Side-chain swaps in a minibinder against L(+)-tartrate dehydratase subunit beta

Target sequence: MKKIETPITDDDIEKLKVGDKVSITGTIYTGRDAVLPKLVDLINNKKTAKIPFDIQGIAIMHTAVSEAGVATTTSNKDEIESSIPILAKAGVKIHIGKGKLSKKTVNDLNELNSIFVITPPIAALITHNIKAKKVIMFEEEGIEAIYELKVENIPGIVAIANAKSIFS

Starting binder sequence: MSIKEILKKLYKLIEMLREIAFKFFELEVIFDILVDKLKDEKLEKEFDKQFDEVDSMISKFRKELEKIIKEVEEEEQ

A model of the two together, with the target as the first chain:
Amino acid sequence: MKKIETPITDDDIEKLKVGDKVSITGTIYTGRDAVLPKLVDLINNKKTAKIPFDIQGIAIMHTAVSEAGVATTTSNKDEIESSIPILAKAGVKIHIGKGKLSKKTVNDLNELNSIFVITPPIAALITHNIKAKKVIMFEEEGIEAIYELKVENIPGIVAIANAKSIFS
Amino acid sequence: MSIKEILKKLYKLIEMLREIAFKFFELEVIFDILVDKLKDEKLEKEFDKQFDEVDSMISKFRKELEKIIKEVEEEEQ
């Protein structure tokens, strides 16, 4: 299993290929359809000073967060998938979620040196690997707010890298 | 057997459970690929249901094991 520590570098990404088993440790962020378009809007309107963290080298997990841990994970909703290329251009290196993404997204990620990782559907096991959590943006969205998570050894499989998808 | 030795064995069981859970995830990825090729929504929903049930079973087992670990750690105090 290949170990990745945040902040994630271009060199980290270049060593990975579809099917690789990975383990992620450090600080990661969450966001789904309620908040990712809002974050993208701040980026597109050059209002990045309103973003209280450095986007460069982060991972974003496409999930809601409850008191029990991470909950509903999905990536192929239009609002989430359309945000991925813009977030990758802004410096997001790993997008973590579930589902089949479009060919356009596969190609965009390759051009932007970014990847898609799918996580075990066993939420309770992944929730155990979350050591701390706090709301960092859009707290009015509740469980769909952007959370900052301190994680140890979040496991996953590289589903999109190098213009390839595990679904191809 | 010492409390330290018992804890070592319990943490080894946690690690074995993580390995089993990840192997099951690899199987789910294979099924997701196959179901995607078949384009069968009813089969997809049934697979999702079955994998969710196994997820719940593994989660419950892990939580019970962690509860035992905590109880043993408290006795060492």

All structures and changes in binding described here come from computation, and none has been confirmed by measurement.

(1) I33W: a far worse binder, by prediction, than the parent, meaning the best design so far. In the starting binder, Ile33 of the first helix rests against the target's Ile166 and Phe167. With tryptophan there, no reliable complex emerges. The bulky indole probably cannot fit against this hydrophobic loop, and Ile33 stays.

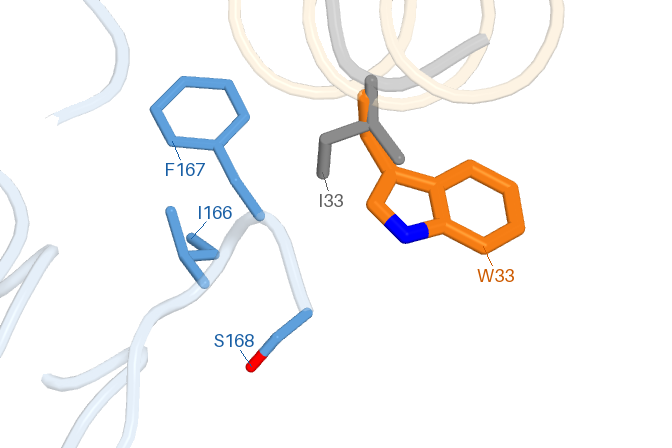
The I33W swap beside target Ile166, Phe167 and Ser168, with the old side chain in gray, the new one in orange and target residues in blue. In every panel, a dashed line is a polar contact in that particular model; a bond that most other predictions lack is treated as absent in the text.

(2) The modelled interface for V29Y with D55V is likely far worse than the parent's. The binder's Val29 touches target Ile118, while Asp55, on its second helix, lies against target Pro121. The variant has no dependable docking position. A tyrosine ring may crowd the space that valine fills, but the two effects cannot be separated, and both swaps are dropped.

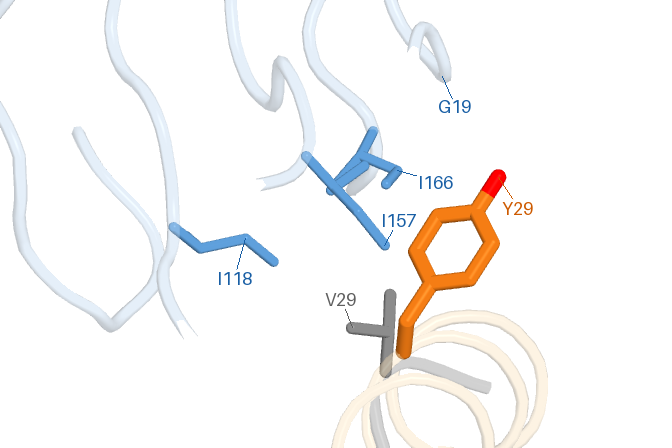
V29Y with target Gly19, Ile118, Ile157 and Ile166.

(3) The likely effect of E26D is that binding gets much weaker. The binder's Glu26 forms a salt bridge with Lys21 on a target strand, and with aspartate the binder can no longer be placed with confidence. The charge is unchanged, so the cause may be the shorter reach of aspartate, or its poorer fit in a helix. Glu26 is retained.

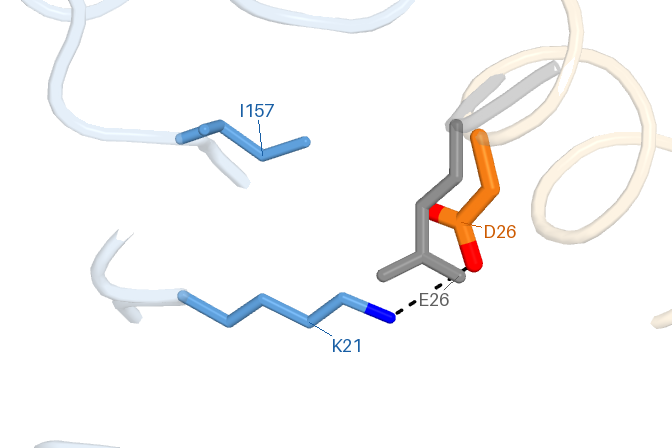
E26D with target Lys21 and Ile157.

(4) As a variant of the parent, A21I with R62P is predicted to bind about equally well. The binder's Ala21 only grazes target Ile122 and Leu125, whereas isoleucine packs against both. Binder Arg62 lies on target Ala124 and hydrogen-bonds to its backbone; proline gives up that bond and most of the contact. A gain may be cancelling a loss, and neither swap is carried forward.

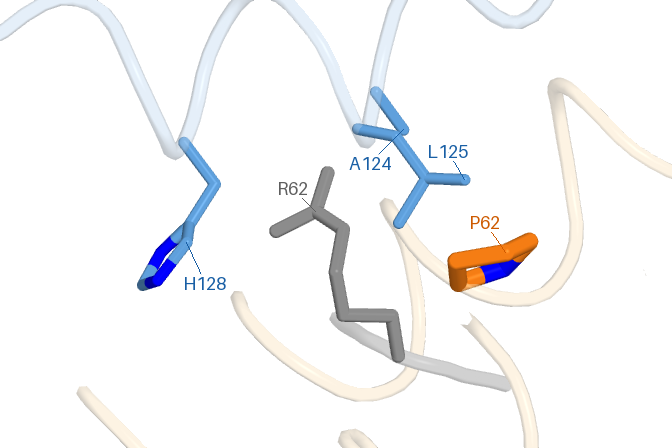
R62P with target Ala124, Leu125 and His128.

(5) R18A is expected to strengthen the interaction with the target. Arg18, on the binder's first helix, lies against target Leu125 and hydrogen-bonds to target Asn129. Alanine merely brushes Leu125, and binder Arg62 also loses its bond to the target backbone. These losses do not explain the improvement, though a long, charged side chain may be costly to confine beside a leucine. This variant becomes the parent.

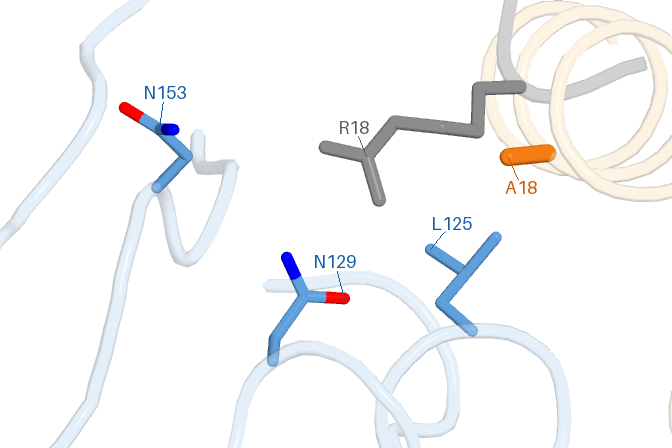
R18A with target Leu125, Asn129 and Asn153.

(6) A18M, F25M, D36W and E66Q together: a much poorer predicted binder. In the parent, Phe25 covers the target's Ile118, Thr119, Pro120 and Ile157, and Asp36 forms a salt bridge with target Lys100 while touching Phe167. Binder Ala18 makes little contact, and Glu66 none that persists. The variant yields no trustworthy complex and is discarded. Removing the aromatic ring or the salt bridge could account for this, but no swap can be singled out.

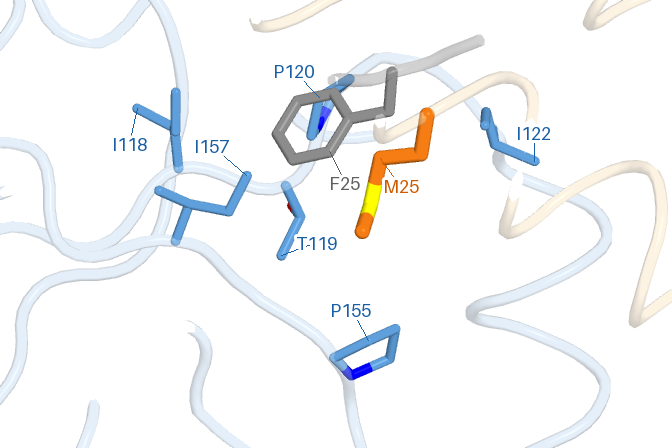
F25M with target Ile118, Thr119, Pro120, Ile122, Pro155 and Ile157.

(7) With F25W, the computed interface is likely far poorer than that of the parent. Tryptophan keeps an aromatic ring where binder Phe25 meets the target's Ile118, Thr119, Pro120 and Ile157, yet the bound position becomes uncertain. This patch appears to need a particular size and shape as well as a hydrophobic partner. Phe25 remains.

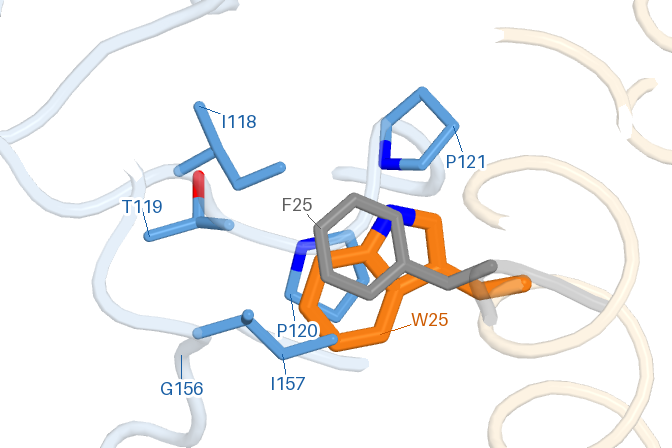
F25W with target Ile118, Thr119, Pro120, Pro121, Gly156 and Ile157.

(8) The expected effect of combining F22A, E26M, D36E and S59N is much weaker binding. The binder's Phe22 spans target Met1, Lys21, Pro120, Pro155 and Ile157, a surface that alanine is too small to cover. Methionine cannot replace the salt bridge from Glu26, glutamate lengthens the side chain that pairs with target Lys100, and Ser59 has only glancing contacts to lose. No convincing complex forms, plausibly because several anchors are disturbed at once, and the parent stands.

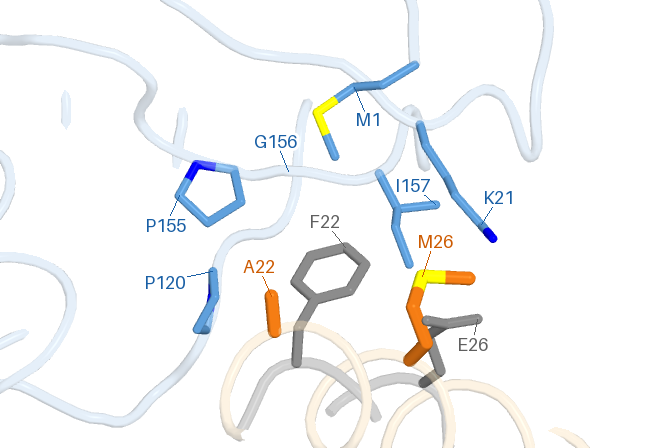
F22A and E26M with target Met1, Lys21, Pro120, Pro155, Gly156 and Ile157.

(9) Relative to the parent, D55Y is a stronger binder in the prediction. Binder Asp55 touches only target Pro121, while tyrosine extends over both Pro121 and Ile122. Binder Glu26 also gains packing against target Lys21. An aromatic face probably suits this nonpolar loop better than a carboxylate does. Valine here belonged to a much weaker variant, but that one also carried V29Y. Tyr55 is carried forward.

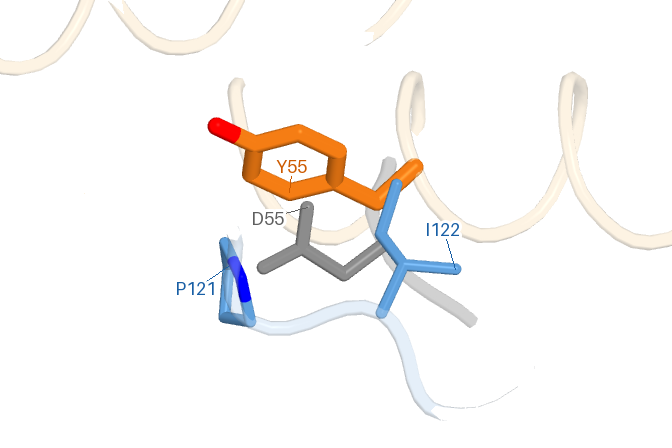
D55Y with target Pro121 and Ile122.

(10) A21W with D36Q is predicted to weaken the interaction greatly. Where binder Ala21 touches target Leu125, tryptophan also reaches Pro120 and Pro155 and hydrogen-bonds to the backbone of Pro121. However, the binder shifts, Gln36 lacks the salt bridge to target Lys100, and binder Asp32 comes away from target Phe167. The indole may wedge the helix out of place, or the lost charge may release it. Despite the added contacts, neither swap is kept.

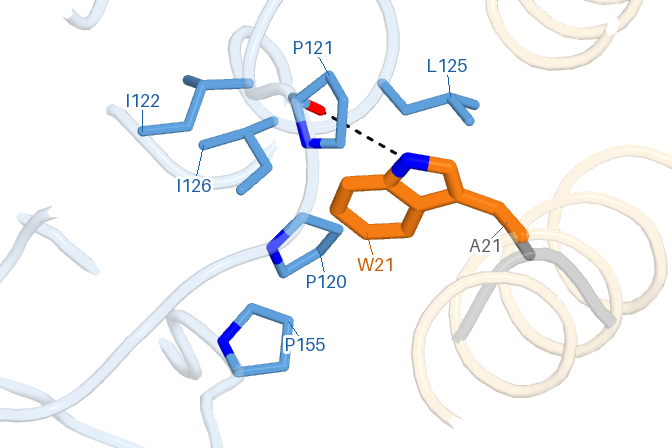
A21W with target Pro120, Pro121, Ile122, Leu125, Ile126 and Pro155.

(11) I33V with R62L: a better binder, as modelled. The binder's Val33 keeps the contact with target Ile166 but gives up Phe167. On the second helix, Arg62 had been lying against target Ala124 and His128, and leucine instead settles on Ala124 and Leu125, a natural match for those nonpolar residues. Binder Ile14 now reaches His128, while Ala21 loosens from Leu125. The credit cannot be divided between the swaps, and both enter the parent.

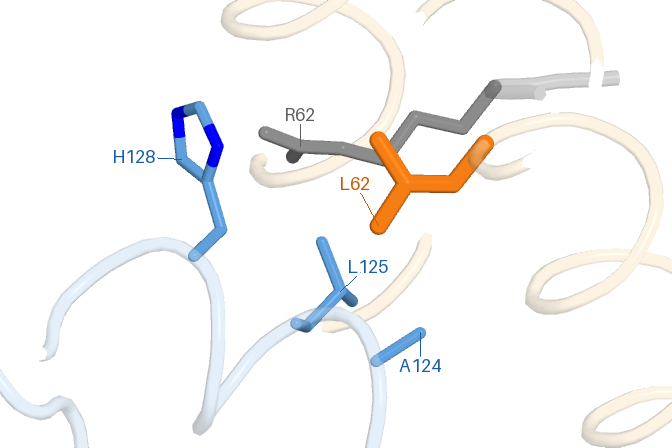
R62L with target Ala124, Leu125 and His128.

(12) The predicted interface for A21G, L27A, M57K and S59D together is likely better than the parent's. Binder Ser59 only skims target Ile122 and Ala124, whereas aspartate packs against Ile122 and hydrogen-bonds to the backbone of Ala123 and Ala124. Backbone NH groups at the start of a helix are good partners for such an acceptor. On the binder, Gly21 hardly meets the target, positions 27 and 57 make no lasting contact before or after, and Lys39 no longer sits near the like charge of target Lys100. The new bonds are a plausible, though not isolated, source of the gain, and all four swaps are kept.

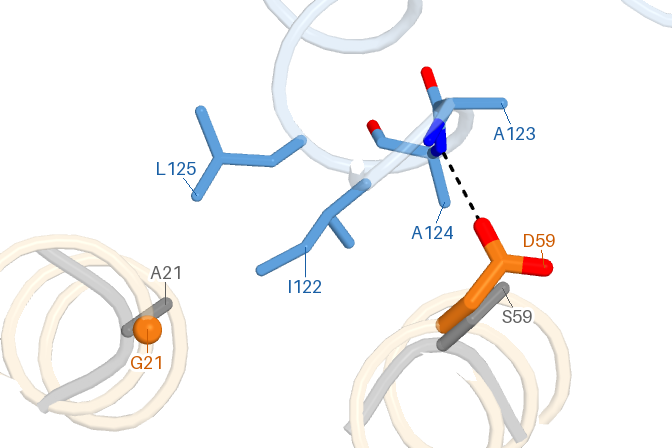
S59D and A21G with target Ile122, Ala123, Ala124 and Leu125.

(13) The likely effect of D59N is that binding gets neither stronger nor weaker. Like the binder's Asp59, asparagine lies against target Ile122 and bonds to the backbone of Ala123 and Ala124. This suggests that accepting hydrogen bonds matters more here than carrying a charge, and that the earlier variant containing S59N probably suffered from its other swaps. The parent keeps Asp59.

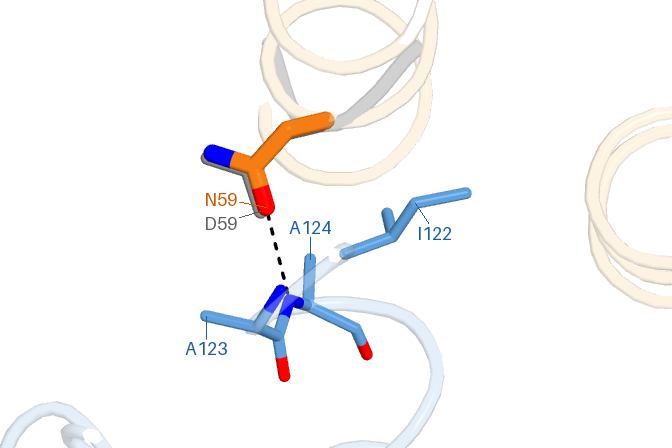
D59N with target Ile122, Ala123 and Ala124.

(14) As a variant of the parent, A18P with F25D, E26Q and E28M is expected to bind far more weakly. All four lie in the binder's first helix. Proline may distort it where Ala18 now rests on target Leu125, aspartate puts a charge where Phe25 covers a hydrophobic patch, and glutamine cannot form a salt bridge with target Lys21. Binder Glu28 has only a marginal contact with target Pro121. No reliable placement is found, the blame cannot be assigned, and the set is dropped.

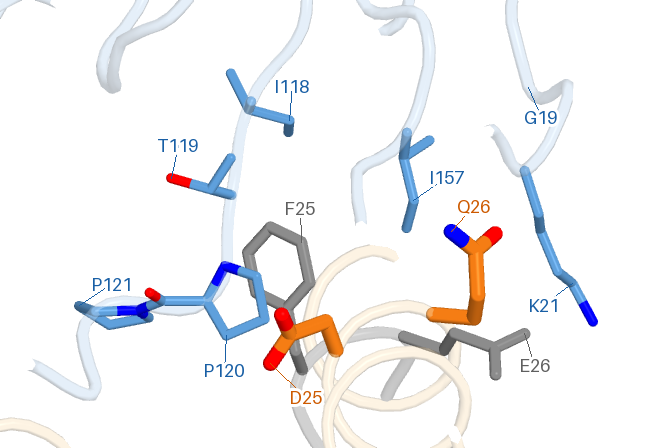
F25D and E26Q, with the variant laid onto the parent's pose, beside target Gly19, Lys21, Ile118, Thr119, Pro120, Pro121 and Ile157.

(15) D48S is predicted to leave the interaction essentially unchanged. Position 48, on the binder's second helix, makes no persistent contact with the target as either aspartate or serine, which probably explains its indifference. The swap is not adopted.

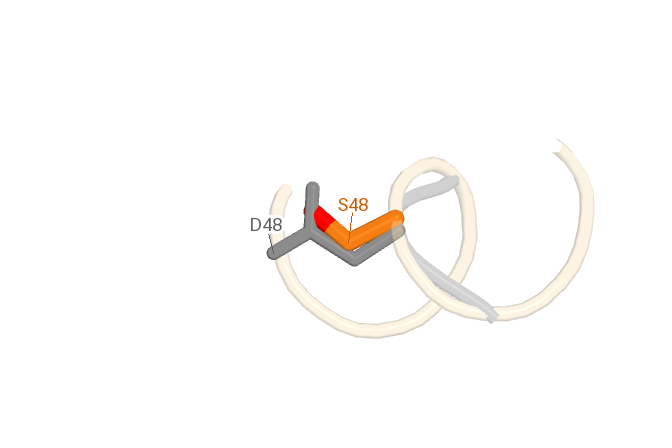
D48S, with no target residue close enough to be drawn.

The best design overall is variant 12, which carries R18A, A21G, L27A, I33V, D55Y, M57K, S59D and R62L. Its modelled interface is confident, and it is predicted to bind far better than the starting design.

Final binder sequence: MSIKEILKKLYKLIEMLAEIGFKFFEAEVIFDVLVDKLKDEKLEKEFDKQFDEVYSKIDKFLKELEKIIKEVEEEEQ

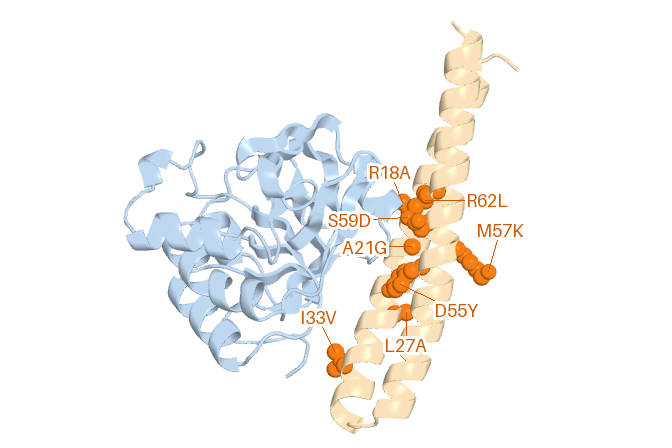
The whole final complex, with the target in pale blue, the binder in pale orange and the side chains that differ from the start as orange spheres.

Against this target, the predictions favor a first helix that lays Phe22 and Phe25 across the patch around target Pro120 and Ile157. Acidic residues flank them, with binder Glu26 reaching target Lys21 and binder Asp36 pairing with target Lys100. Every variant that changes one of these four positions is predicted to be far worse, although only F25W and E26D are tested alone. Modest aliphatic side chains at binder positions 29 and 33 suit target Ile166, and alanine is preferred to arginine at position 18, beside target Leu125.

On the second helix, the predictions favor tyrosine at position 55 over target Pro121 and Ile122, and aspartate or asparagine at position 59 for the backbone of target Ala123 and Ala124. Leucine at position 62, against target Ala124 and Leu125, is supported only jointly with Val33. They argue against tryptophan at binder positions 25 and 33 and against shortening Glu26. Less certainly, they also disfavor large aromatic rings at positions 21 and 29 and the loss of charge at position 36.